Biochemist: The target is a probable dihydroxyacetone kinase regulator from Eubacteriales.

Target sequence: MSELTKRAIQESFKKLLSNQPLDKITVKNITDDCGVNRNTFYYHYSDIYQLLEEIFLTEAQKSVEKMEVGQSWEEGLKTGLCFVKENKKLIYHVYNSLHRETIERYLYSVSLDFAGKFIDNVSKTLKLSVSDDDKKFIASFYKYAIVGIVLDWLEGGMKNDPDELIERMSKLLSGTLKTVLENAVKK

Starting minibinder: MPSSYTRFIYRLKVGYYERNLARIAANIAEARASGDDELADLLEARFRRMSDEYREQKRKLAALQ

Co-folded model of the target and the binder:
């Protein structure tokens, strides 16, 4: 009922956004397309930008959930990259708009969670007692690196498959974290 | 103690509510200024509902501390 209405609004918006720039989409476009009235739209969303943010919030939750069920960090990141690649037109219409920060915030949030979990796992495996403050600093460092690589991939046309991008990151970066964590416990 | 996943999700939701509550306040002012009082009333009702949801998410996050 309420969820069916929200889904209809979201699907209409994703369709419109895949076919035109974000700044050309109005609430009227969405309500006409999915057959709801203005009052129904504003019951759920204050504007199209709240709608946009909820779509990315949902995708961030999906990516993080993959990591929580015993998935590797690679599977979590793959979920996010697959969403981006599978919705390429929509993503570029947002990225090339005044609302680029919505995509950036999504990427930073998910990447910070990945980095934090990865640091915790390696610290535990190596039996290193790294302070919470240092773990947060190191997670922030890797967050920026991951997002920088992903944004370059996005701007370059998403040529590489997500699996290839993840494999390359894993191969080149996996050995560095041990040294960083060992340095964090040195006096 | 709840998982770091649960804490992370509530933190994401809190940020979402904070950003959108600020934007709704501006949208209400614009609707009033343009004379669309029906829209302004809808947005005020939305603001109240979101404020309640925001307080609940903050409470849930604080309970995880």
């Amino acid at each position: 009922m309420s969820e069916l209405t929200k889904r209809a609004i979201q699907e209409s918006f994703k369709k419109l956004l895949s076919n035109q720039p974000l700044d050309k989409i109005t609430v009227k476009n969405i309500t006409d397309d999915c057959g709801v009235n203005r009052n129904t739209f504003y019951y759920h969303y204050s504007d199209i930008y709240q709608l946009l943010e909820e779509i990315f919030l949902t995708e961030a939750q999906k990516s993080v959930e993959k990591m929580e069920v015993g998935q590797s960090w690679e599977e979590g990141l793959k979920t996010g990259l697959c969403f981006v690649k599978e919705n390429k037109k929509l993503i570029y219409h947002v990225y090339n708009s005044l609302h680029r920060e919505t995509i950036e915030r999504y990427l930073y949030s998910v990447s910070l969670d990945f980095a934090g979990k990865f640091i915790d796992n390696v610290s535990k495996t190596l039996k290193l007692s790294v302070s919470d403050d240092d773990k947060k600093f190191i997670a922030s460092f890797y967050k920026y690196a991951i997002v920088g690589i992903v944004l370059d991939w996005l701007e370059g046309g998403m040529k590489n498959d997500p699996d290839e991008l993840i494999e390359r990151m894993s191969k080149l970066l996996s050995g560095t974290l041990k040294t960083v964590l060992e340095n964090a416990v040195k006096k | 103690m709840p998982s770091s996943y649960t804490r992370f999700i509530y933190r994401l939701k809190v940020g979402y509510y904070e950003r959108n509550l600020a934007r709704i306040a501006a949208n209400i002012a614009e609707a009033r200024a343009s004379g669309d009082d029906e829209l302004a009333d809808l947005l005020e009702a939305r603001f109240r509902r979101m404020s309640d949801e925001y307080r609940e998410q903050k409470r849930k996050l604080a309970a995880l501390q």

Structural biologist: All the structures here are computed, and every verdict on binding is a prediction from the modeled interface rather than a measurement.

Biochemist: The first trial is Y16T, in the binder's first helix. What happens?

Structural biologist: It is predicted to bind worse. Binder Y16 lies against target Q50, E53, E54 and L57, hydrogen-bonding to Q50 and E54. Threonine only grazes E53 and L57, and binder R23 loses its salt bridge to E53. The short side chain probably cannot span this patch.

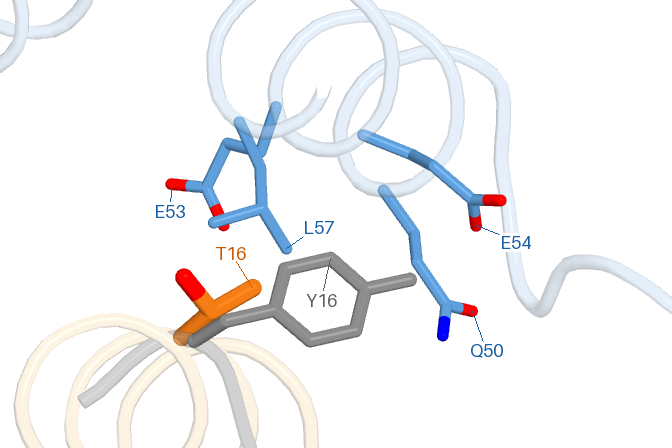
Y16T beside target Q50, E53, E54 and L57, with the old side chain gray, the new one orange and target residues blue. Dashes in these pictures mark polar contacts in a single prediction; only those that persist from model to model count as bonds in the text.

Biochemist: What about K13V, in the same helix?

Structural biologist: The prediction is worse binding. Lysine only brushes target L57 and Q61, and valine makes no lasting contact. Binder F8 trades target D113 for Y106, while binder R23 and M50 lose contacts too, so a small shift across the interface may be responsible.

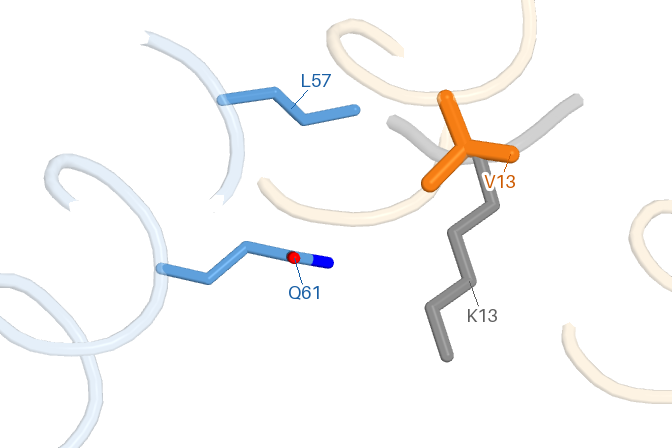
K13V with target L57 and Q61.

Biochemist: And R19A+R23Y?

Structural biologist: That pair is predicted to bind far worse, with no reliable placement on the target. In the incumbent, still the starting design, both arginines form salt bridges with target E53, and R23 also pairs with target D47. Removing two positive charges from this acidic patch is a plausible cause, though their effects cannot be separated.

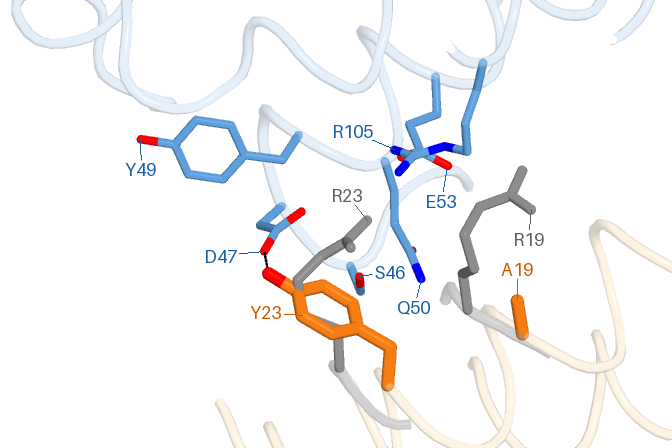
R19A+R23Y with target D47, Y49, E53 and R105 among the residues drawn.

Biochemist: How does K13F+L43F fare?

Structural biologist: Far worse binding is predicted, and the model settles on no convincing complex. Binder L43, in the second helix, normally rests against target Y42 and S46. A bulky ring might crowd that spot or position 13, but there are no new contacts to tell us which.

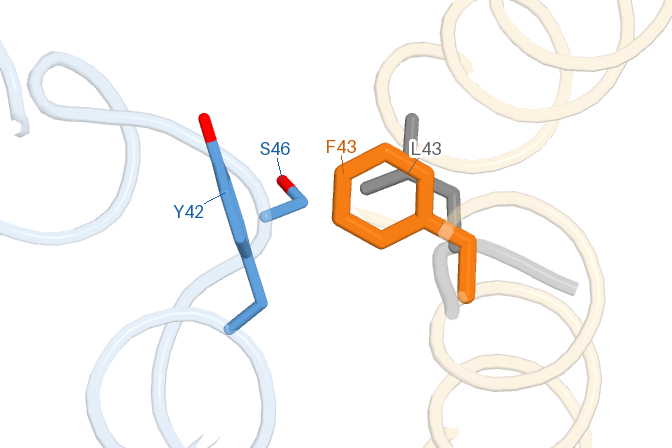
L43F with target Y42 and S46.

Biochemist: Next is Y5R+N20Q.

Structural biologist: It is predicted to bind about as well, so the incumbent stays. At binder position 5, arginine keeps tyrosine's contacts with target V64 and E68 and exchanges E65 for K117. Glutamine at 20, like asparagine, touches target Q50 and hydrogen-bonds to E53. Binder R23 loses its bridge to target D47, but most local interactions survive, which may explain the tie.

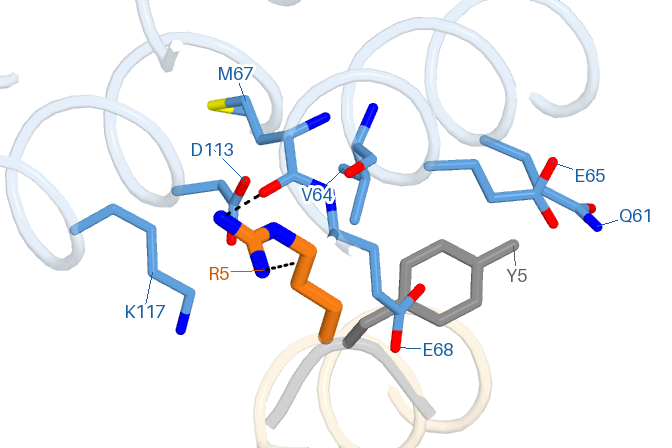
Y5R with target V64, E65, E68 and K117 among its neighbors.

Biochemist: What does Y5F+L42V do?

Structural biologist: This variant is predicted to bind far worse and has no dependable bound arrangement. It removes the hydroxyl from binder Y5, beside target V64, E65 and E68, and shortens binder L42, which lies against target N39 and Y42. Those contacts do not explain so large a drop.

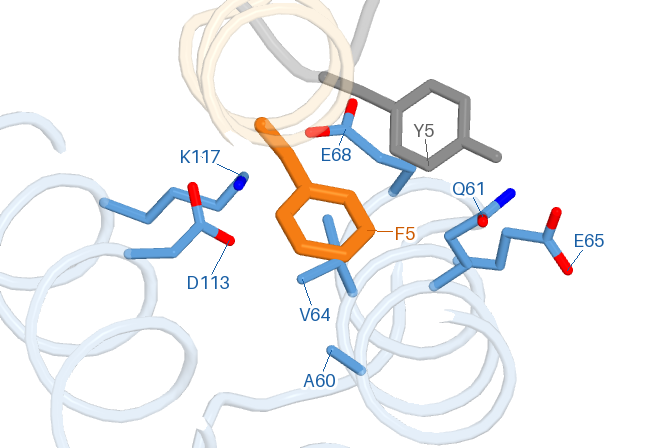
Y5F laid onto the earlier design's pose, near target V64, E65 and E68.

Biochemist: And R23H alone?

Structural biologist: It is predicted to bind far worse. Binder R23 bridges target D47 and E53 while leaning on Y49. Histidine still touches Y49 and hydrogen-bonds to D47, but both salt bridges go, as does binder N20's hydrogen bond to E53. Being shorter and mostly uncharged, histidine seems a poor partner for these acids.

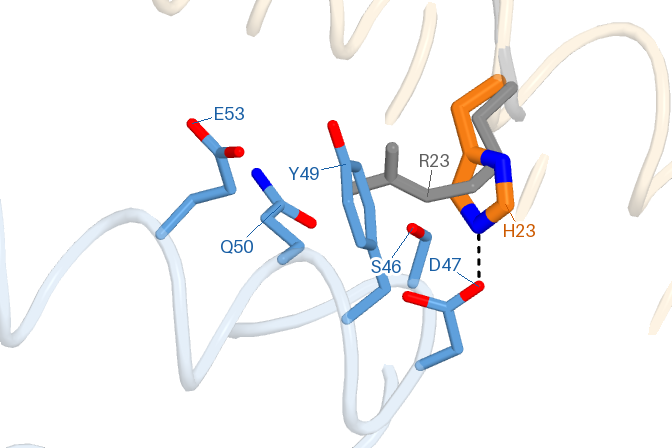
R23H with target D47, Y49 and E53.

Biochemist: What about L42A+R46K, both in the second helix?

Structural biologist: Predicted binding is essentially unchanged, and neither substitution is kept. Alanine gives up binder L42's contacts with target N39 and Y42. Lysine preserves arginine's hydrogen bonds to the backbone of target Y43 and H44, and now lies against Y45. L42 therefore looks dispensable, at least alongside this lysine.

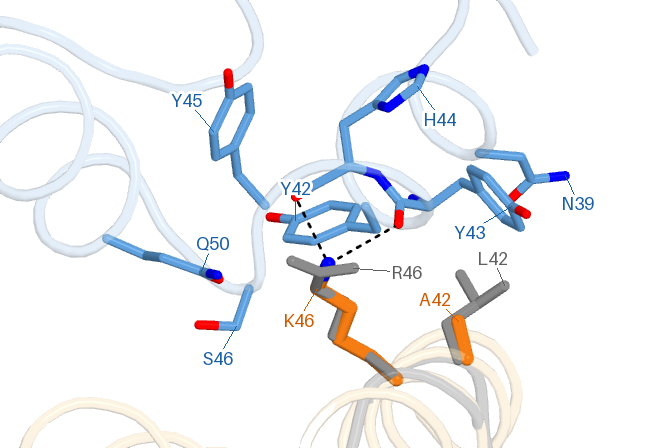
L42A+R46K with target N39 and Y42 through S46.

Biochemist: How about L39I?

Structural biologist: The model predicts that it binds worse. Binder L39 sits against target Y42, and isoleucine keeps that contact while adding R38, so the contacts do not explain the loss. Isoleucine branches closer to the backbone and may suit the second helix less well.

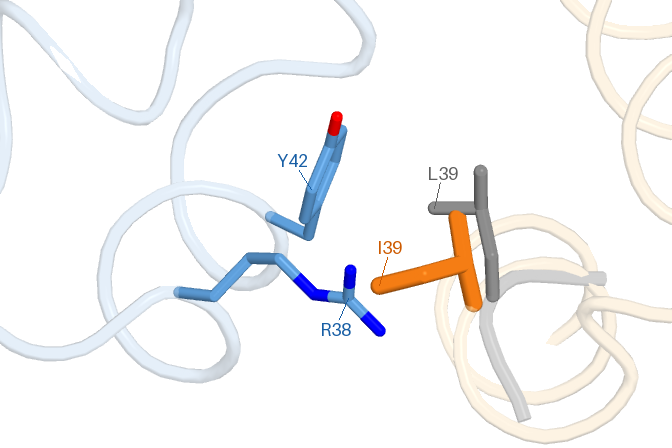
L39I with target R38 and Y42.

Biochemist: What happens with R19Q?

Structural biologist: Worse binding is predicted. Binder R19 forms a salt bridge with target E53 but sits close to the like-charged target R105. Glutamine removes that repulsion and hydrogen-bonds to both. I infer that the salt bridge is worth more than the relief.

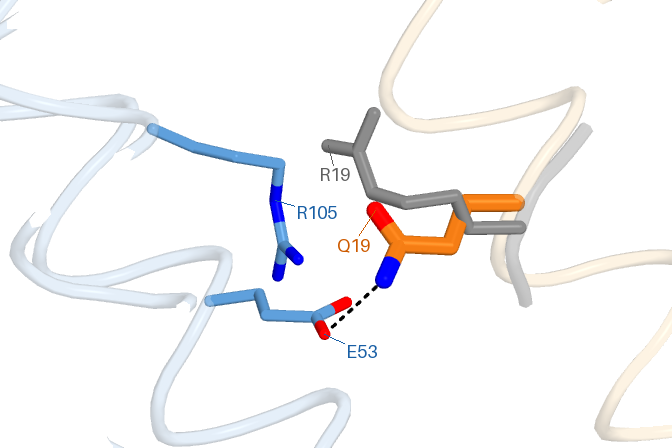
R19Q with target E53 and R105.

Biochemist: And I24A+R46L?

Structural biologist: This pair is predicted to bind better and becomes the incumbent. Leucine at binder position 46 gives up arginine's hydrogen bonds to the target backbone and nestles against target H44, Y45 and S46. Alanine at 24 only skims target S46, which isoleucine touched, and binder N27 gains a hydrogen bond to that serine.

There are losses too: binder Y16's hydrogen bond to target E54 and binder R23's salt bridge to D47. A nonpolar fit at 46 or extra room at 24 may outweigh them, but neither substitution can take the credit alone.

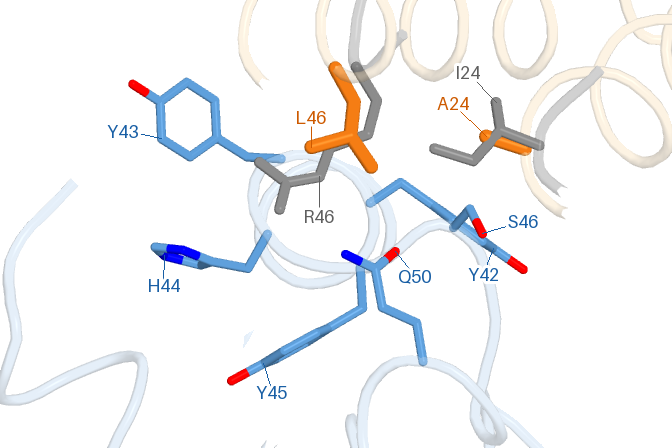
I24A+R46L with target Y43, H44, Y45 and S46.

Biochemist: On that background, what does Y16H+R19D do?

Structural biologist: It is predicted to bind far worse, and no trustworthy complex emerges. Histidine offers a smaller ring where binder Y16 covers target Q50, E53, E54 and L57. Aspartate puts a negative charge where binder R19 pairs with target E53. Lost coverage and repulsion could both contribute.

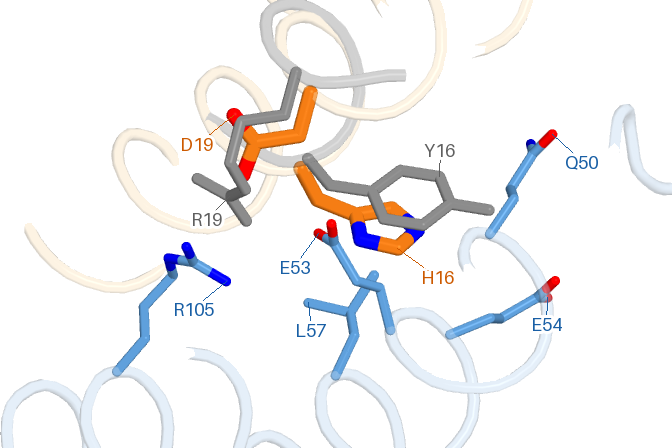
Y16H+R19D laid onto the earlier design's pose, with target Q50, E53, E54, L57 and R105.

Biochemist: What about Y5F+N27A?

Structural biologist: These are predicted to bind worse than the incumbent. Phenylalanine keeps the contacts with target V64, E65 and E68, but a backbone hydrogen bond to E68 disappears. Alanine loses all of binder N27's hydrogen bonds to target S46 and D47. I suspect those missing polar links, although the trial isolates neither substitution.

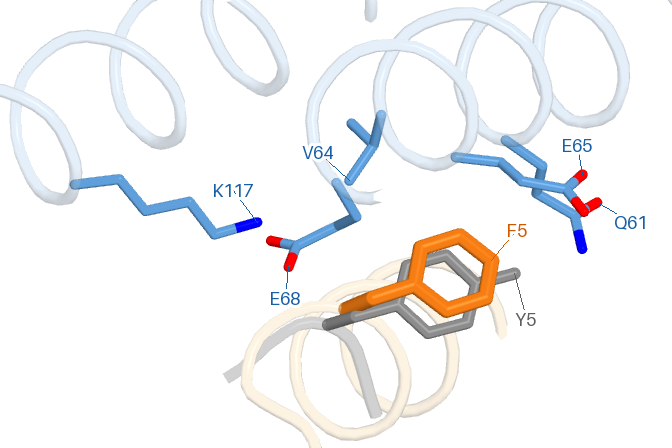
Y5F with target V64, E65 and E68.

Biochemist: And Y5T?

Structural biologist: It is predicted to bind better, so it joins I24A+R46L in the incumbent. Threonine keeps tyrosine's contact with target V64 and hydrogen-bonds to target E68 and K117. Binder I9 picks up the contact with target E65. A compact polar side chain appears to suit this charged edge, where a ring is evidently unnecessary.

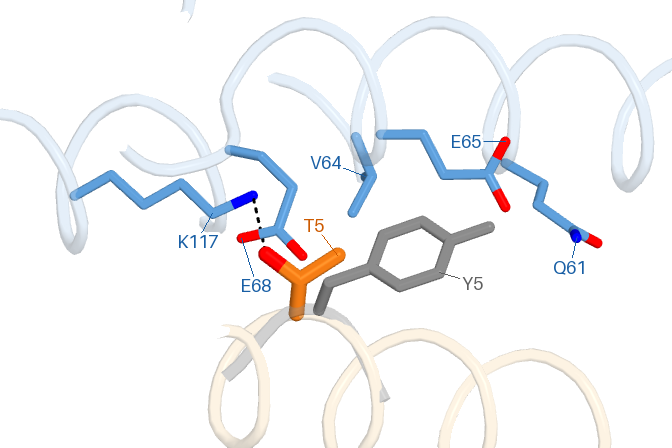
Y5T with target V64, E65, E68 and K117.

Biochemist: How does M50L fare?

Structural biologist: It is predicted to bind much the same, and the incumbent stands. At this second-helix position, methionine and leucine both only brush target Q50, which probably leaves little to gain or lose. Binder L12 slips off target L57 without evident cost.

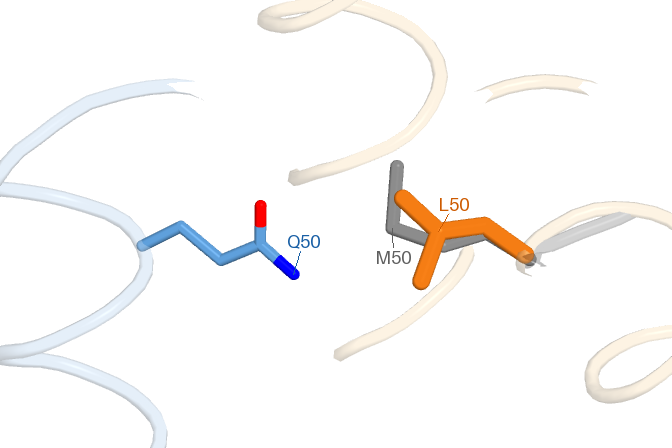
M50L with target Q50.

Biochemist: What about R19H?

Structural biologist: That is predicted to bind worse. Histidine touches and hydrogen-bonds to target E53, but loses arginine's salt bridge and its contact with target R105. As with glutamine, a hydrogen bond seems an inadequate replacement for the charge pair.

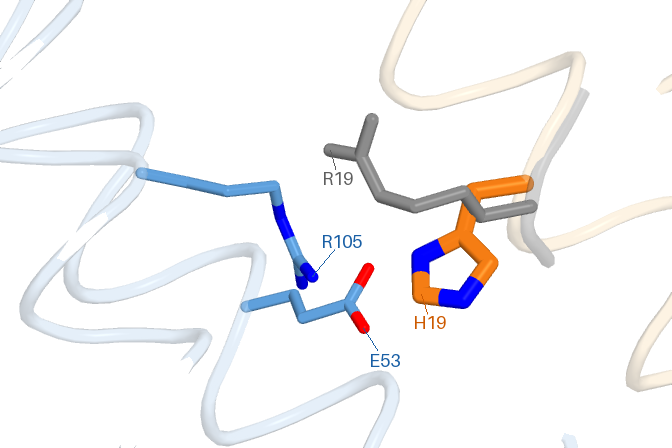
R19H with target E53 and R105.

Biochemist: Which design comes out best overall?

Structural biologist: The one carrying Y5T+I24A+R46L. It is predicted to bind far better than the starting design, and its interface is modeled with confidence.

Final sequence: MPSSTTRFIYRLKVGYYERNLARAAANIAEARASGDDELADLLEALFRRMSDEYREQKRKLAALQ

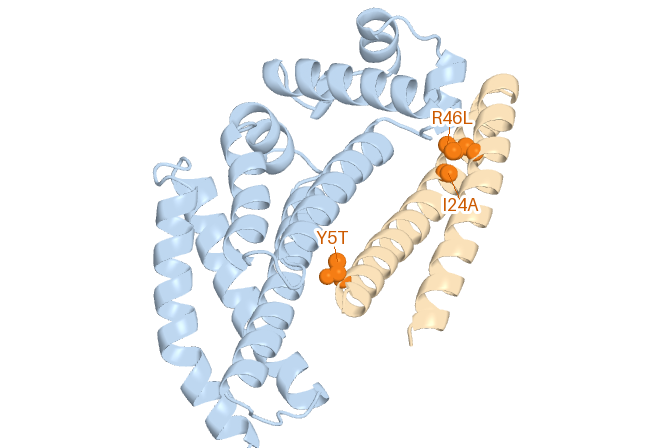
The final complex, with the target pale blue, the binder pale orange and side chains that differ from the start as orange spheres.

Biochemist: So what does this target want from a binder?

Structural biologist: The predictions favor long, positive side chains at binder positions 19 and 23, where arginines pair with target E53, and a large aromatic at 16, where tyrosine covers target Q50 through L57. Along the same helix, they favor threonine at 5 to link target E68 and K117. Binder N20 and N27 supply hydrogen bonds, while F8, I9 and L12 provide nonpolar contact around target L57 and V64, although none of these is tested alone.

In the second helix, leucines at 39, 43 and 46 line target Y42 through S46, with leucine at 46 favored together with alanine at 24. Binder positions 42 and 50 tolerate some change.

The predictions argue against removing the positive charge at 19 or 23, shrinking Y16, and putting valine at 13 or isoleucine at 39. Phenylalanine at 5, 13 or 43 also fares poorly, though only in paired substitutions, so its own role remains uncertain.